# Minibinder substitutions against a phospholipase/carboxylesterase

The target was a phospholipase/carboxylesterase from Gammaproteobacteria.

Target sequence: MNLKSVICEAQGPHKATVIWLHGLGDSGEGFAPIVPQLKIPNELGVKFIFPHAPIRAVTINDGMKMRAWYDIVSFDLDKRADEQGVRESSLQVEEIITQEIASGINADKIILAGFSQGGVIALHLAPRLKQKLAGVMALSTYMCQPGKFANEVIHKDLTVLMAHGSQDEVVPMMAGRQAYDVMQSEGLNVTWHDYPMGHQVCGEEIMTIRDWLIKQLQ

Starting binder sequence: SREKAKRLRGIIFVMLERLGSSLGILSERKDRANRVLSAALRRLKSLGFDASSEELREIFSEFVSADRPITPENVSEAYRRIRRLVLGE

Structure prediction before any mutation:
Amino acid sequence: MNLKSVICEAQGPHKATVIWLHGLGDSGEGFAPIVPQLKIPNELGVKFIFPHAPIRAVTINDGMKMRAWYDIVSFDLDKRADEQGVRESSLQVEEIITQEIASGINADKIILAGFSQGGVIALHLAPRLKQKLAGVMALSTYMCQPGKFANEVIHKDLTVLMAHGSQDEVVPMMAGRQAYDVMQSEGLNVTWHDYPMGHQVCGEEIMTIRDWLIKQLQ
Amino acid sequence: SREKAKRLRGIIFVMLERLGSSLGILSERKDRANRVLSAALRRLKSLGFDASSEELREIFSEFVSADRPITPENVSEAYRRIRRLVLGE
């Protein structure tokens, strides 16, 4: 309703939805080309939604306005994300999930995915939703306020896929590993993949994503 | 200065974020990577970083003219060269 999105309709009866959140300074158009590369079977009826983040001033980039899920107030990982902005954007993304459920898609057929900044939103929102999603895909990302996770998580049986570049200079791999450790210590079913790459998605990673999506949505 | 270093780091941070979302899907798409790098160049100039356009263009053109994929090593090396050029380090 409030966030405009790029939509890739299901190639058959609509049975499942993937909501895919882009990184800082990108848009819904950025990841949409991944859909033909994923080659998800048409019979799974998967619709992809790529919301556009709101335009915000970004503190570490001299206040320049760009699409961002939250302001980046520091390069220090423990202070990097504007927590209030993370919670605000999570509410806007939750509206999309609510609309998909109202249209007849069960929560257990909804995947929330995100890259970098979008992954922070995905890791914040999905564990705190009243309804358990089919899974969460968190790519090249970290966790905002990891110390609050244990007290706020609702679904400790949520399935999470994490993927990361071992040479990532934007989000150091250890920050993603910290998020993994936090979730695993709380009992979540977290799977980790890393690749010899920077802050990006690679071809091998796309194959891993494909197989995981098929598994979670079949 | 510390202020110039902070602004440079912010520009490079955003550049790497935008390249990252493009590289894996369009790993051989030099036109999109080139547009992201060109935007970073214009941003550096608009903020008063006084590296000549020729020097910055030379650093960026090594990725374009070399006909090779954008890799973490290449991006990191470009970042270090731009940092040395702009900040005198």
């Amino acid at each position: 309703m409030n966030l405009k999105s790029v939509i890739c309709e299901a190639q058959g009866p609509h049975k499942a939805t993937v909501i895919w959140l882009h990184g800082l300074g990108d848009s819904g158009e950025g990841f949409a080309p991944i859909v033909p590369q994923l080659k998800i079977p048409n019979e799974l009826g998967v619709k992809f939604i790529f919301p556009h983040a709101p335009i915000r001033a970004v503190t570490i980039n001299d206040g320049m306005k760009m699409r961002a899920w939250y302001d980046i107030v520091s390069f220090d990982l423990d202070k990097r994300a504007d927590e209030q902005g993370v919670r605000e954007s999570s509410l806007q993304v939750e509206e999309i999930i609510t609309q998909e459920i109202a249209s007849g898609i069960n929560a257990d057929k909804i995947i929330l995915a995100g890259f970098s900044q979008g992954g922070v939103i995905a890791l914040h929102l999905a564990p705190r939703l009243k309804q358990k999603l089919a899974g969460v895909m968190a790519l090249s990302t970290y966790m905002c306020q990891p110390g609050k996770f244990a007290n706020e998580v609702i679904h400790k049986d949520l399935t999470v896929l994490m993927a990361h570049g071992s040479q990532d200079e934007v989000v150091p791999m250890m920050a993603g590993r910290q998020a993994y450790d936090v979730m695993q210590s709380e009992g979540l079913n977290v799977t980790w993949h890393d690749y010899p790459m920077g802050h990006q998605v690679c071809g091998e990673e796309i194959m891993t994503i494909r197989d995981w999506l098929i598994k979670q949505l079949q | 200065s510390r202020e110039k270093a902070k602004r440079l780091r912010g520009i490079i941070f955003v550049m790497l974020e935008r390249l990252g979302s493009s590289l894996g899907i369009l790993s051989e798409r030099k036109d999109r990577a080139n547009r992201v790098l060109s935007a970073a160049l214009r941003r550096l100039k608009s903020l008063g970083f006084d590296a000549s356009s020729e020097e910055l263009r030379e650093i960026f053109s090594e990725f374009v003219s070399a006909d090779r994929p954008i890799t973490p090593e290449n991006v990191s090396e470009a970042y270090r060269r731009i940092r040395r050029l702009v900040l005198g380090e």

All structures and outcomes described here were predicted by computation, and none was tested experimentally.

## Helix 1 and the binder's flanking contacts

Round 1 put leucine in place of the binder's Ile25 and glycine in place of Glu73. Ile25, in the loop after helix 1, lay against target Phe31, Pro33 and Ile34, with a backbone hydrogen bond to Gln37. Glu73, in helix 4, had no lasting contact. The variant was predicted to engage the target about as tightly as the starting binder, which remained the working design. Leu25 kept none of those contacts and binder Pro72 left target Met197, suggesting that they had contributed little.

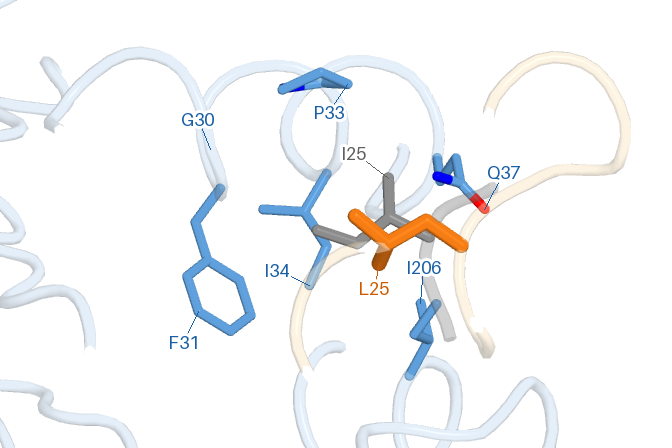
Leucine (orange) in place of Ile25 (gray), with target residues including Phe31, Pro33, Ile34 and Gln37 in blue. In every panel, a dashed line is a polar contact in that particular model; a bond that most other predictions lack is treated as absent in the text.

Round 2 changed helix 1, with tyrosine in place of Arg7, asparagine in place of Val14, histidine in place of Glu17 and alanine in place of Ser21. Arg7 formed a salt bridge with target Asp62, and Val14 touched target Asn61 and Met66. Glu17 hydrogen-bonded to target Ser116 and His199, and Ser21 to target Asp26. The prediction was reduced binding. The variant could not be placed reliably on the target. Losing several polar pairings was a plausible cause, though no single substitution could be blamed.

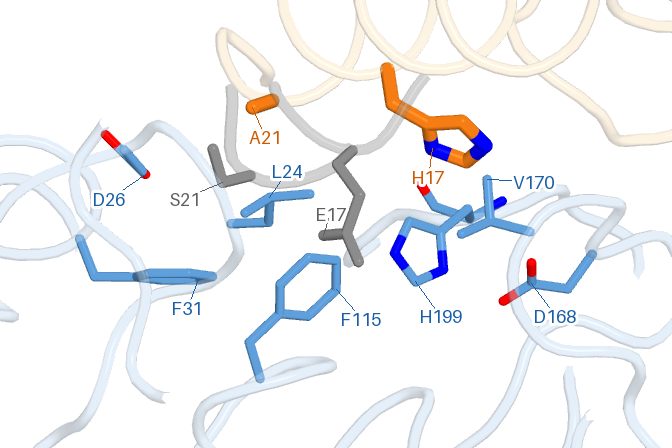
Histidine in place of Glu17 and alanine in place of Ser21, overlaid on the earlier pose with target Asp26, Phe31 and His199.

Round 3 altered the same helix with glutamate in place of Gly10 and tyrosine in place of Val14. Gly10 grazed target Ile60, Asn61 and Phe75, while Val14 rested on target Asn61 and Met66. The modelled grip loosened. No dependable bound arrangement emerged, possibly because the helix ran too close to the target here to admit larger side chains.

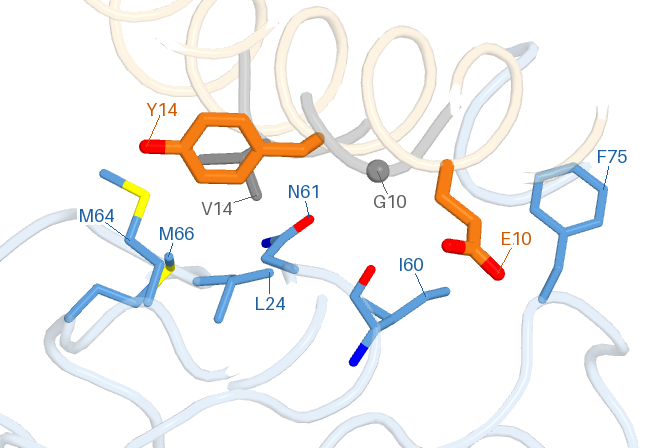
Glutamate in place of Gly10 and tyrosine in place of Val14, with target Ile60, Asn61, Met66 and Phe75.

Round 4 tried glutamine in place of Lys6, which brushed target Ile60 and Phe75 from helix 1, and phenylalanine in place of Pro72, which met target Met197 from helix 4. This binder was expected to hold about as tightly as the working design and was not kept. Gln6 settled against target Phe75 and binder Arg29 against target Pro33, but Phe72 found no steady partner. The gains and the loss may have cancelled.

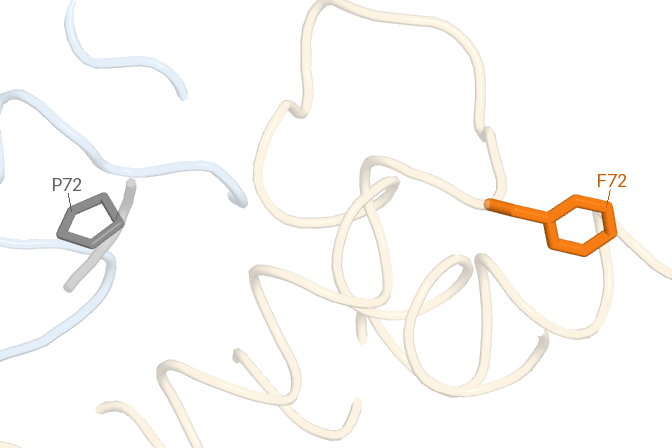
Phenylalanine in place of Pro72, with the old binder overlaid on the new pose and no target residue near enough to draw.

## The loop after helix 1 and the start of helix 4

Round 5 placed valine in place of Leu23 and serine in place of Pro72. Leu23, in the loop, touched target Gln200, and Pro72 touched target Met197. The computed call was enhanced binding, and the variant became the working design.

Val23 nestled among target Phe31, Pro33, Ile34 and Val201, while Ser72 only skimmed target Gln167. The backbone hydrogen bond to target Val201 passed from binder Gly24 to Gly20, and Gly24 bonded to target Gln37 instead. The compact, branched valine probably suited this hydrophobic patch, although the round did not separate it from the serine.

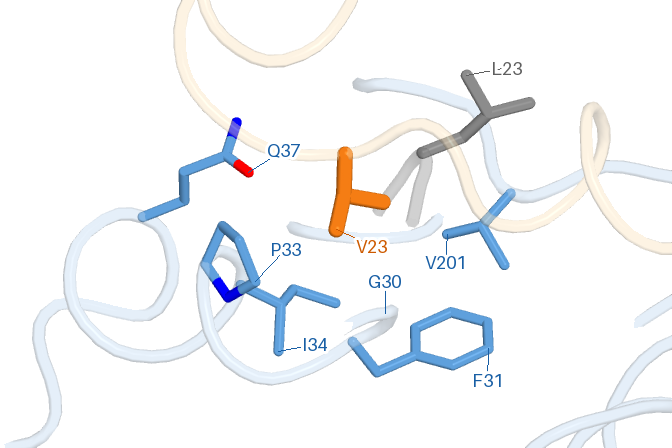
Valine in place of Leu23, with the old binder overlaid on the new pose beside target Phe31, Pro33, Ile34 and Val201.

Round 6 introduced glutamate in place of Arg32, the helix 2 residue salt-bridged to target Asp26, and aspartate in place of Ser72, near target Gln167. The predicted hold weakened. Neither acid made a stable contact, and the binder shifted, losing the Gly20 backbone bond and the contact between Val23 and target Phe31. Turning an attraction to target Asp26 into a potential repulsion likely contributed.

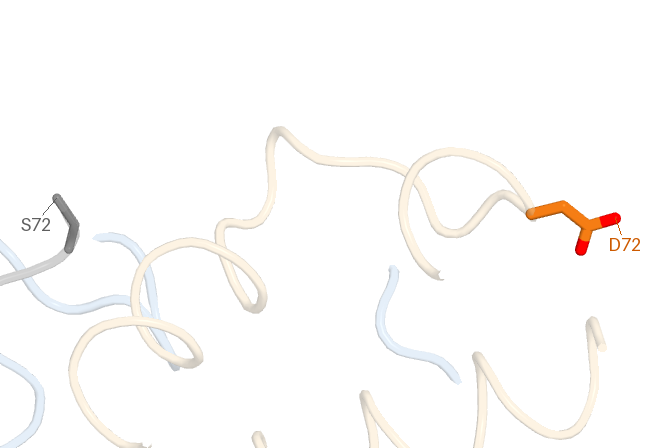
Aspartate in place of Ser72, with the old binder overlaid on the new pose and no target residue within drawing range.

Round 7 put leucine back in place of Val23, which occupied the target's Phe31 patch, and isoleucine in place of Val64, a helix 3 residue without steady target contact. The variant was modelled as engaging less tightly than the working design. Leu23 returned to target Gln200, the backbone bonds from binder Gly20 and Gly24 disappeared, and Ile64 stayed off the target. This reversal supported the idea that valine helped seat the loop.

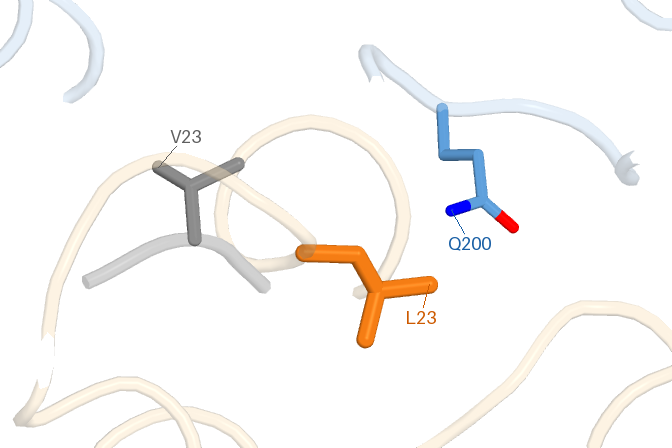
Leucine in place of Val23, with the old binder overlaid on the new pose next to target Gln200.

Round 8 examined lysine in place of Glu17 and tyrosine in place of Ser72. Besides bonding to target Ser116 and His199, Glu17 lay against target Leu24 and Val170, whereas Ser72 just reached target Gln167. The prediction was greatly reduced binding. The complex was too uncertain to read contacts from. Lysine reverses the charge and cannot accept hydrogen bonds as glutamate does, which made it a likely cause, but the bulky tyrosine could also have mattered.

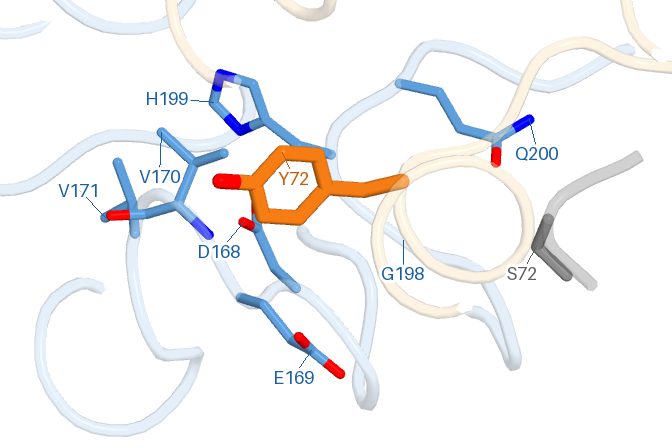
Tyrosine in place of Ser72, overlaid on the earlier pose with target Asp168, Glu169, His199 and Gln200.

## Around target Asp62

Round 9 made one substitution, valine in place of Leu47, a helix 2 residue in glancing contact with target Asp62. The computed grip slackened. Val47 had no steady target contact, and binder Val23 came away from target Phe31, Pro33 and Ile34. The local contacts did not explain this. Valine is shorter and less suited to helices than leucine, so it may have disturbed the binder's own packing.

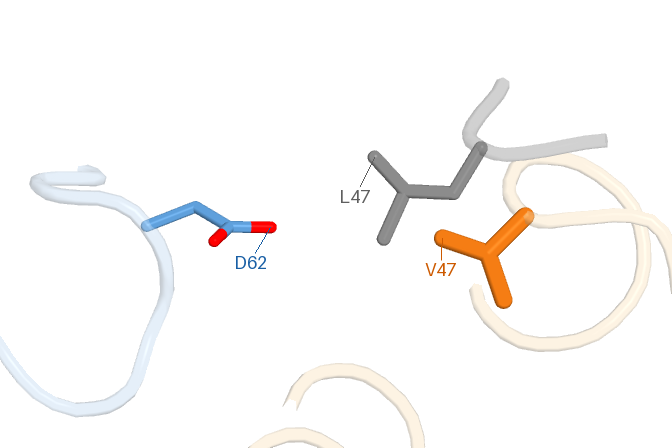
Valine in place of Leu47, with target Asp62.

Round 10 combined valine in place of Arg7, tyrosine in place of Arg9, alanine in place of Gly24 and serine in place of Arg43. Arg7 and helix 2's Arg43 both formed salt bridges with target Asp62, Arg9 leaned on target Phe75, and the Gly24 backbone bonded to target Gln37. This binder was predicted to engage far less tightly than the working design. Its position on the target was unresolved. Removing both positive partners of target Asp62 was one plausible reason, and restricting the flexible glycine was another.

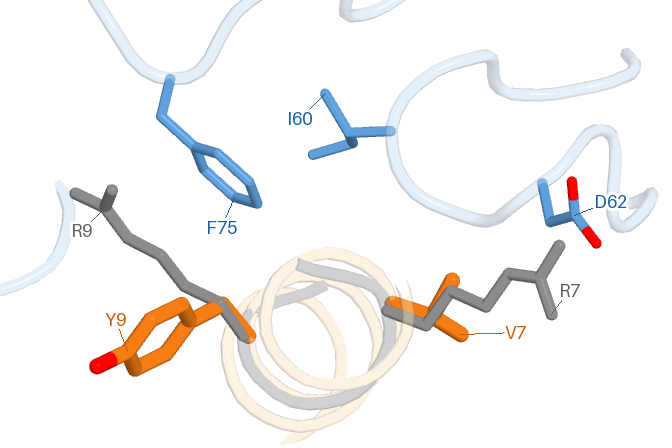
Valine in place of Arg7 and tyrosine in place of Arg9, with target Ile60, Asp62 and Phe75.

## The central contacts and the helices behind them

Round 11 looked at leucine in place of the binder's Arg80, in helix 4, which had no persistent contact with the target. Predicted binding was essentially unchanged, and the working design stayed as it was. Leu80 also remained clear of the target, so the charge here seemed to matter little.

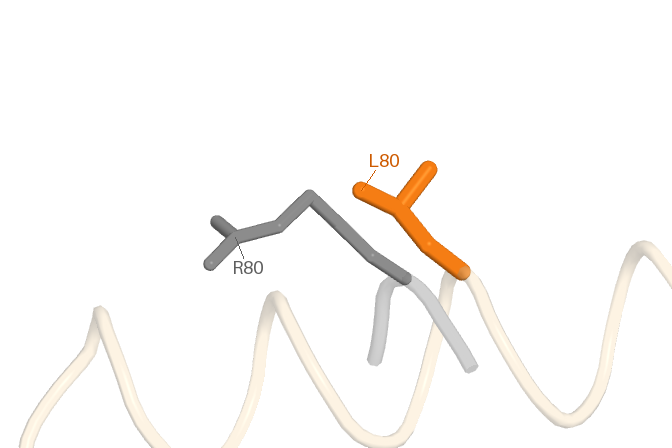
Leucine in place of binder Arg80, with the old binder overlaid on the new pose and no target residue close enough to show.

Round 12 brought serine in place of Glu17, glutamine in place of Val23, serine in place of Thr71 and arginine in place of Ser72. Glu17 bonded to target Ser116 and His199, and Val23 sat in the target's Phe31 patch. Thr71, in a loop, had no steady partner, and Ser72 grazed target Gln167. The modelled grip was loosened.

Ser17 touched only target Leu24, apparently too short to keep the hydrogen bonds. The polar Gln23 retained target Phe31 and Val201 but lost Pro33 and Ile34, and the binder's Gly20 backbone bond went too. Ser71 and Arg72 made only faint contacts, so the losses at positions 17 and 23 were the likelier explanation.

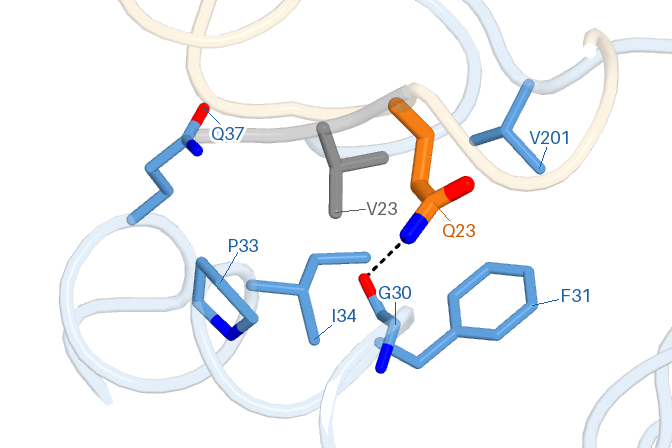
Glutamine in place of Val23, with target Phe31, Pro33, Ile34 and Val201.

Round 13 tested isoleucine in place of Val64 alone, at the helix 3 site that lacked stable target contact. The variant was predicted to engage more tightly than the working design and replaced it. Ile64 made no steady contact either, and the only addition brought binder Glu3 near the like-charged target Asp62, so contacts did not account for the gain. The larger side chain may have improved packing within the binder. The result also pointed to Leu23 as the liability in round 7.

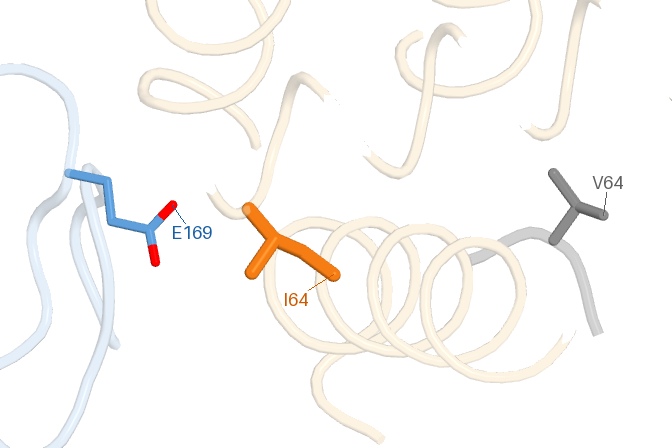
Isoleucine in place of Val64, with the old binder overlaid on the new pose and target Glu169 drawn.

Round 14 put arginine in place of Asp31 and aspartate in place of Ser38 in helix 2, arginine in place of Ser61 in helix 3, and leucine in place of Ala78 in helix 4. None of the old residues touched the target consistently. The computed call was greatly enhanced binding, and all four substitutions entered the working design.

The new side chains also stayed off the target. However, the backbone of binder Ile70 gained a hydrogen bond to target Gln200, and binder Thr71 came to rest on target Gln167. Altered packing or charge within the binder may have positioned the loop before helix 4, though the share of each substitution was unknown.

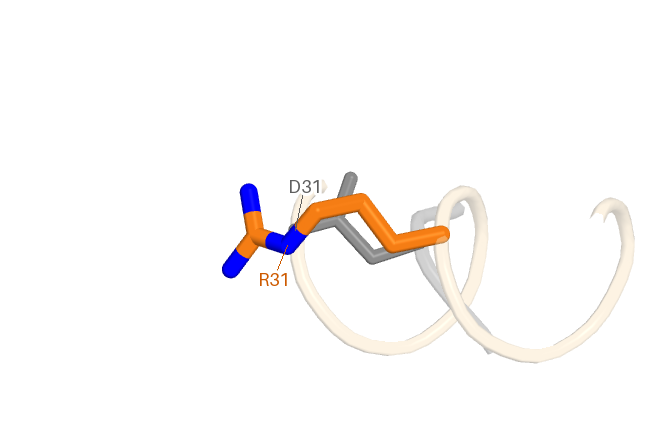
Arginine in place of Asp31, with no target residue near enough to draw.

## The face of helix 1 and the interface loops

Round 15 introduced valine in place of both Arg9 and Arg18, phenylalanine in place of Ser21 and tyrosine in place of Val23. Arg9 touched target Phe75, and Arg18 hydrogen-bonded to the backbone of target Gly25. Ser21 bonded to target Asp26 and, like Val23, lay against target Phe31. The predicted grip loosened sharply. No trustworthy placement was found. Two aromatic rings may have crowded a site suited to small residues, compounding the removal of hydrogen-bonding groups.

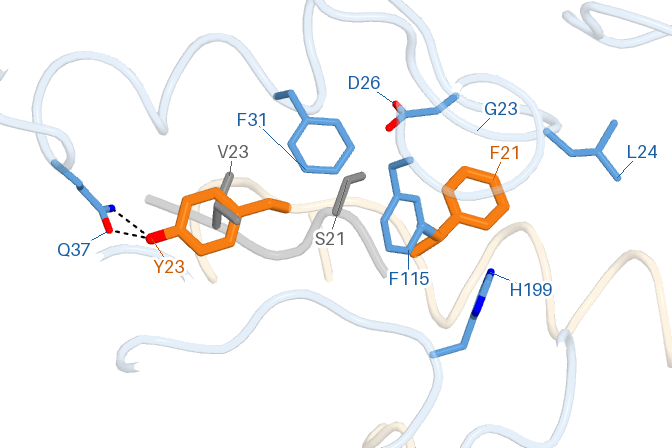
Phenylalanine in place of Ser21 and tyrosine in place of Val23, with target Asp26, Phe31, Gln37 and Phe115.

Round 16 tried glutamate in place of both Lys6, which brushed target Phe75, and Leu26, a helix 2 residue with no lasting target contact. This binder was expected to engage less tightly than the working design. Glu6 still brushed target Phe75 and Glu26 remained off the target, leaving the result unexplained by contacts. Extra negative charge may have been unwelcome against a site bearing several acidic residues.

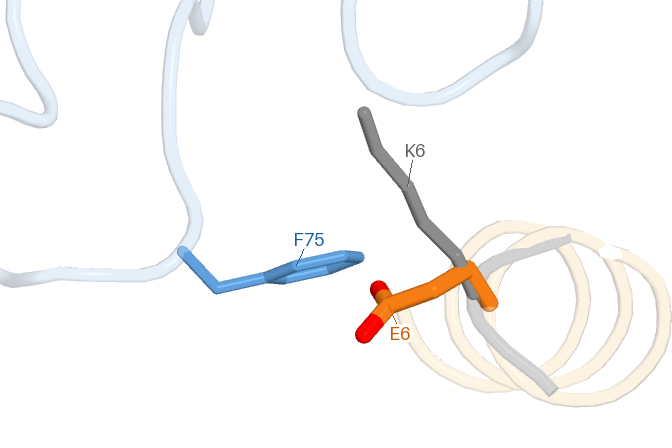
Glutamate in place of Lys6, with target Phe75.

Round 17 examined tyrosine in place of Ser21, valine in place of Gly24, glutamine in place of Pro69 and tyrosine in place of Val75. Ser21 bonded to target Asp26 and the Gly24 backbone to target Gln37. Pro69, in a loop, skimmed target Pro196 and Gln200, and Val75, in helix 4, rested on target Glu169. The prediction was much weaker binding. The bound arrangement was uncertain, but every substitution added bulk, so crowding or a distorted loop was a reasonable inference.

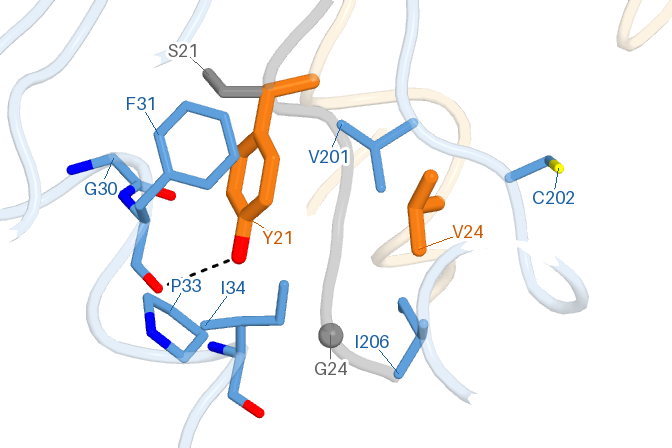
Tyrosine in place of Ser21 and valine in place of Gly24, with target Phe31, Pro33, Ile34 and Val201.

## The whole interface

The best design came from round 14, with a confidently modelled interface and far better predicted binding than the starting binder. It carried Val23 and Ser72 from round 5, Ile64 from round 13, and Arg31, Asp38, Arg61 and Leu78 from round 14.

Final binder sequence: SREKAKRLRGIIFVMLERLGSSVGILSERKRRANRVLDAALRRLKSLGFDASSEELREIFREFISADRPITSENVSELYRRIRRLVLGE

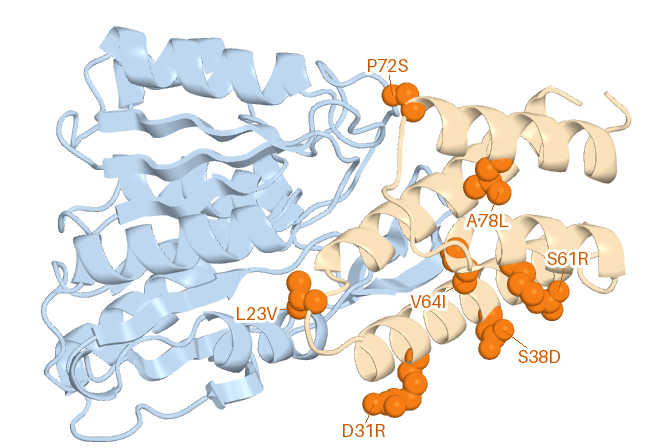
The final complex, with the target pale blue, the binder pale orange and the side chains that differ from the start as orange spheres.

The predictions favored a binder anchored by helix 1, with glutamate at position 17 bonding to target Ser116 and His199. Beside it, binder Phe13, which was never varied, lay against target Leu24, Ile60, Phe75, Arg80 and Val170. Small residues suited the closest approaches: glycine at binder positions 10 and 24, valine at 14 and serine at 21. Binder Arg7 and Arg32 paired with target Asp62 and Asp26, while Arg18 and Arg43 bonded to the target's backbone.

On one flank, the predictions favored a compact hydrophobic residue, valine, at binder position 23 for target Phe31, Pro33, Ile34 and Val201. On the other, the binder's Ile70 backbone bonded to target Gly198 and Gln200, and its small, polar Ser72 to target Gln167 and Glu169. Positions without steady target contact also mattered, including isoleucine at 64 and the round 14 set.

The predictions disfavored shortening binder Leu47 to valine, along with variants that replaced Glu17, removed salt-bridging arginines or put bulky side chains at binder positions 10, 14, 21, 23 or 24. Apart from Leu47, those warnings rested on substitutions made in combination.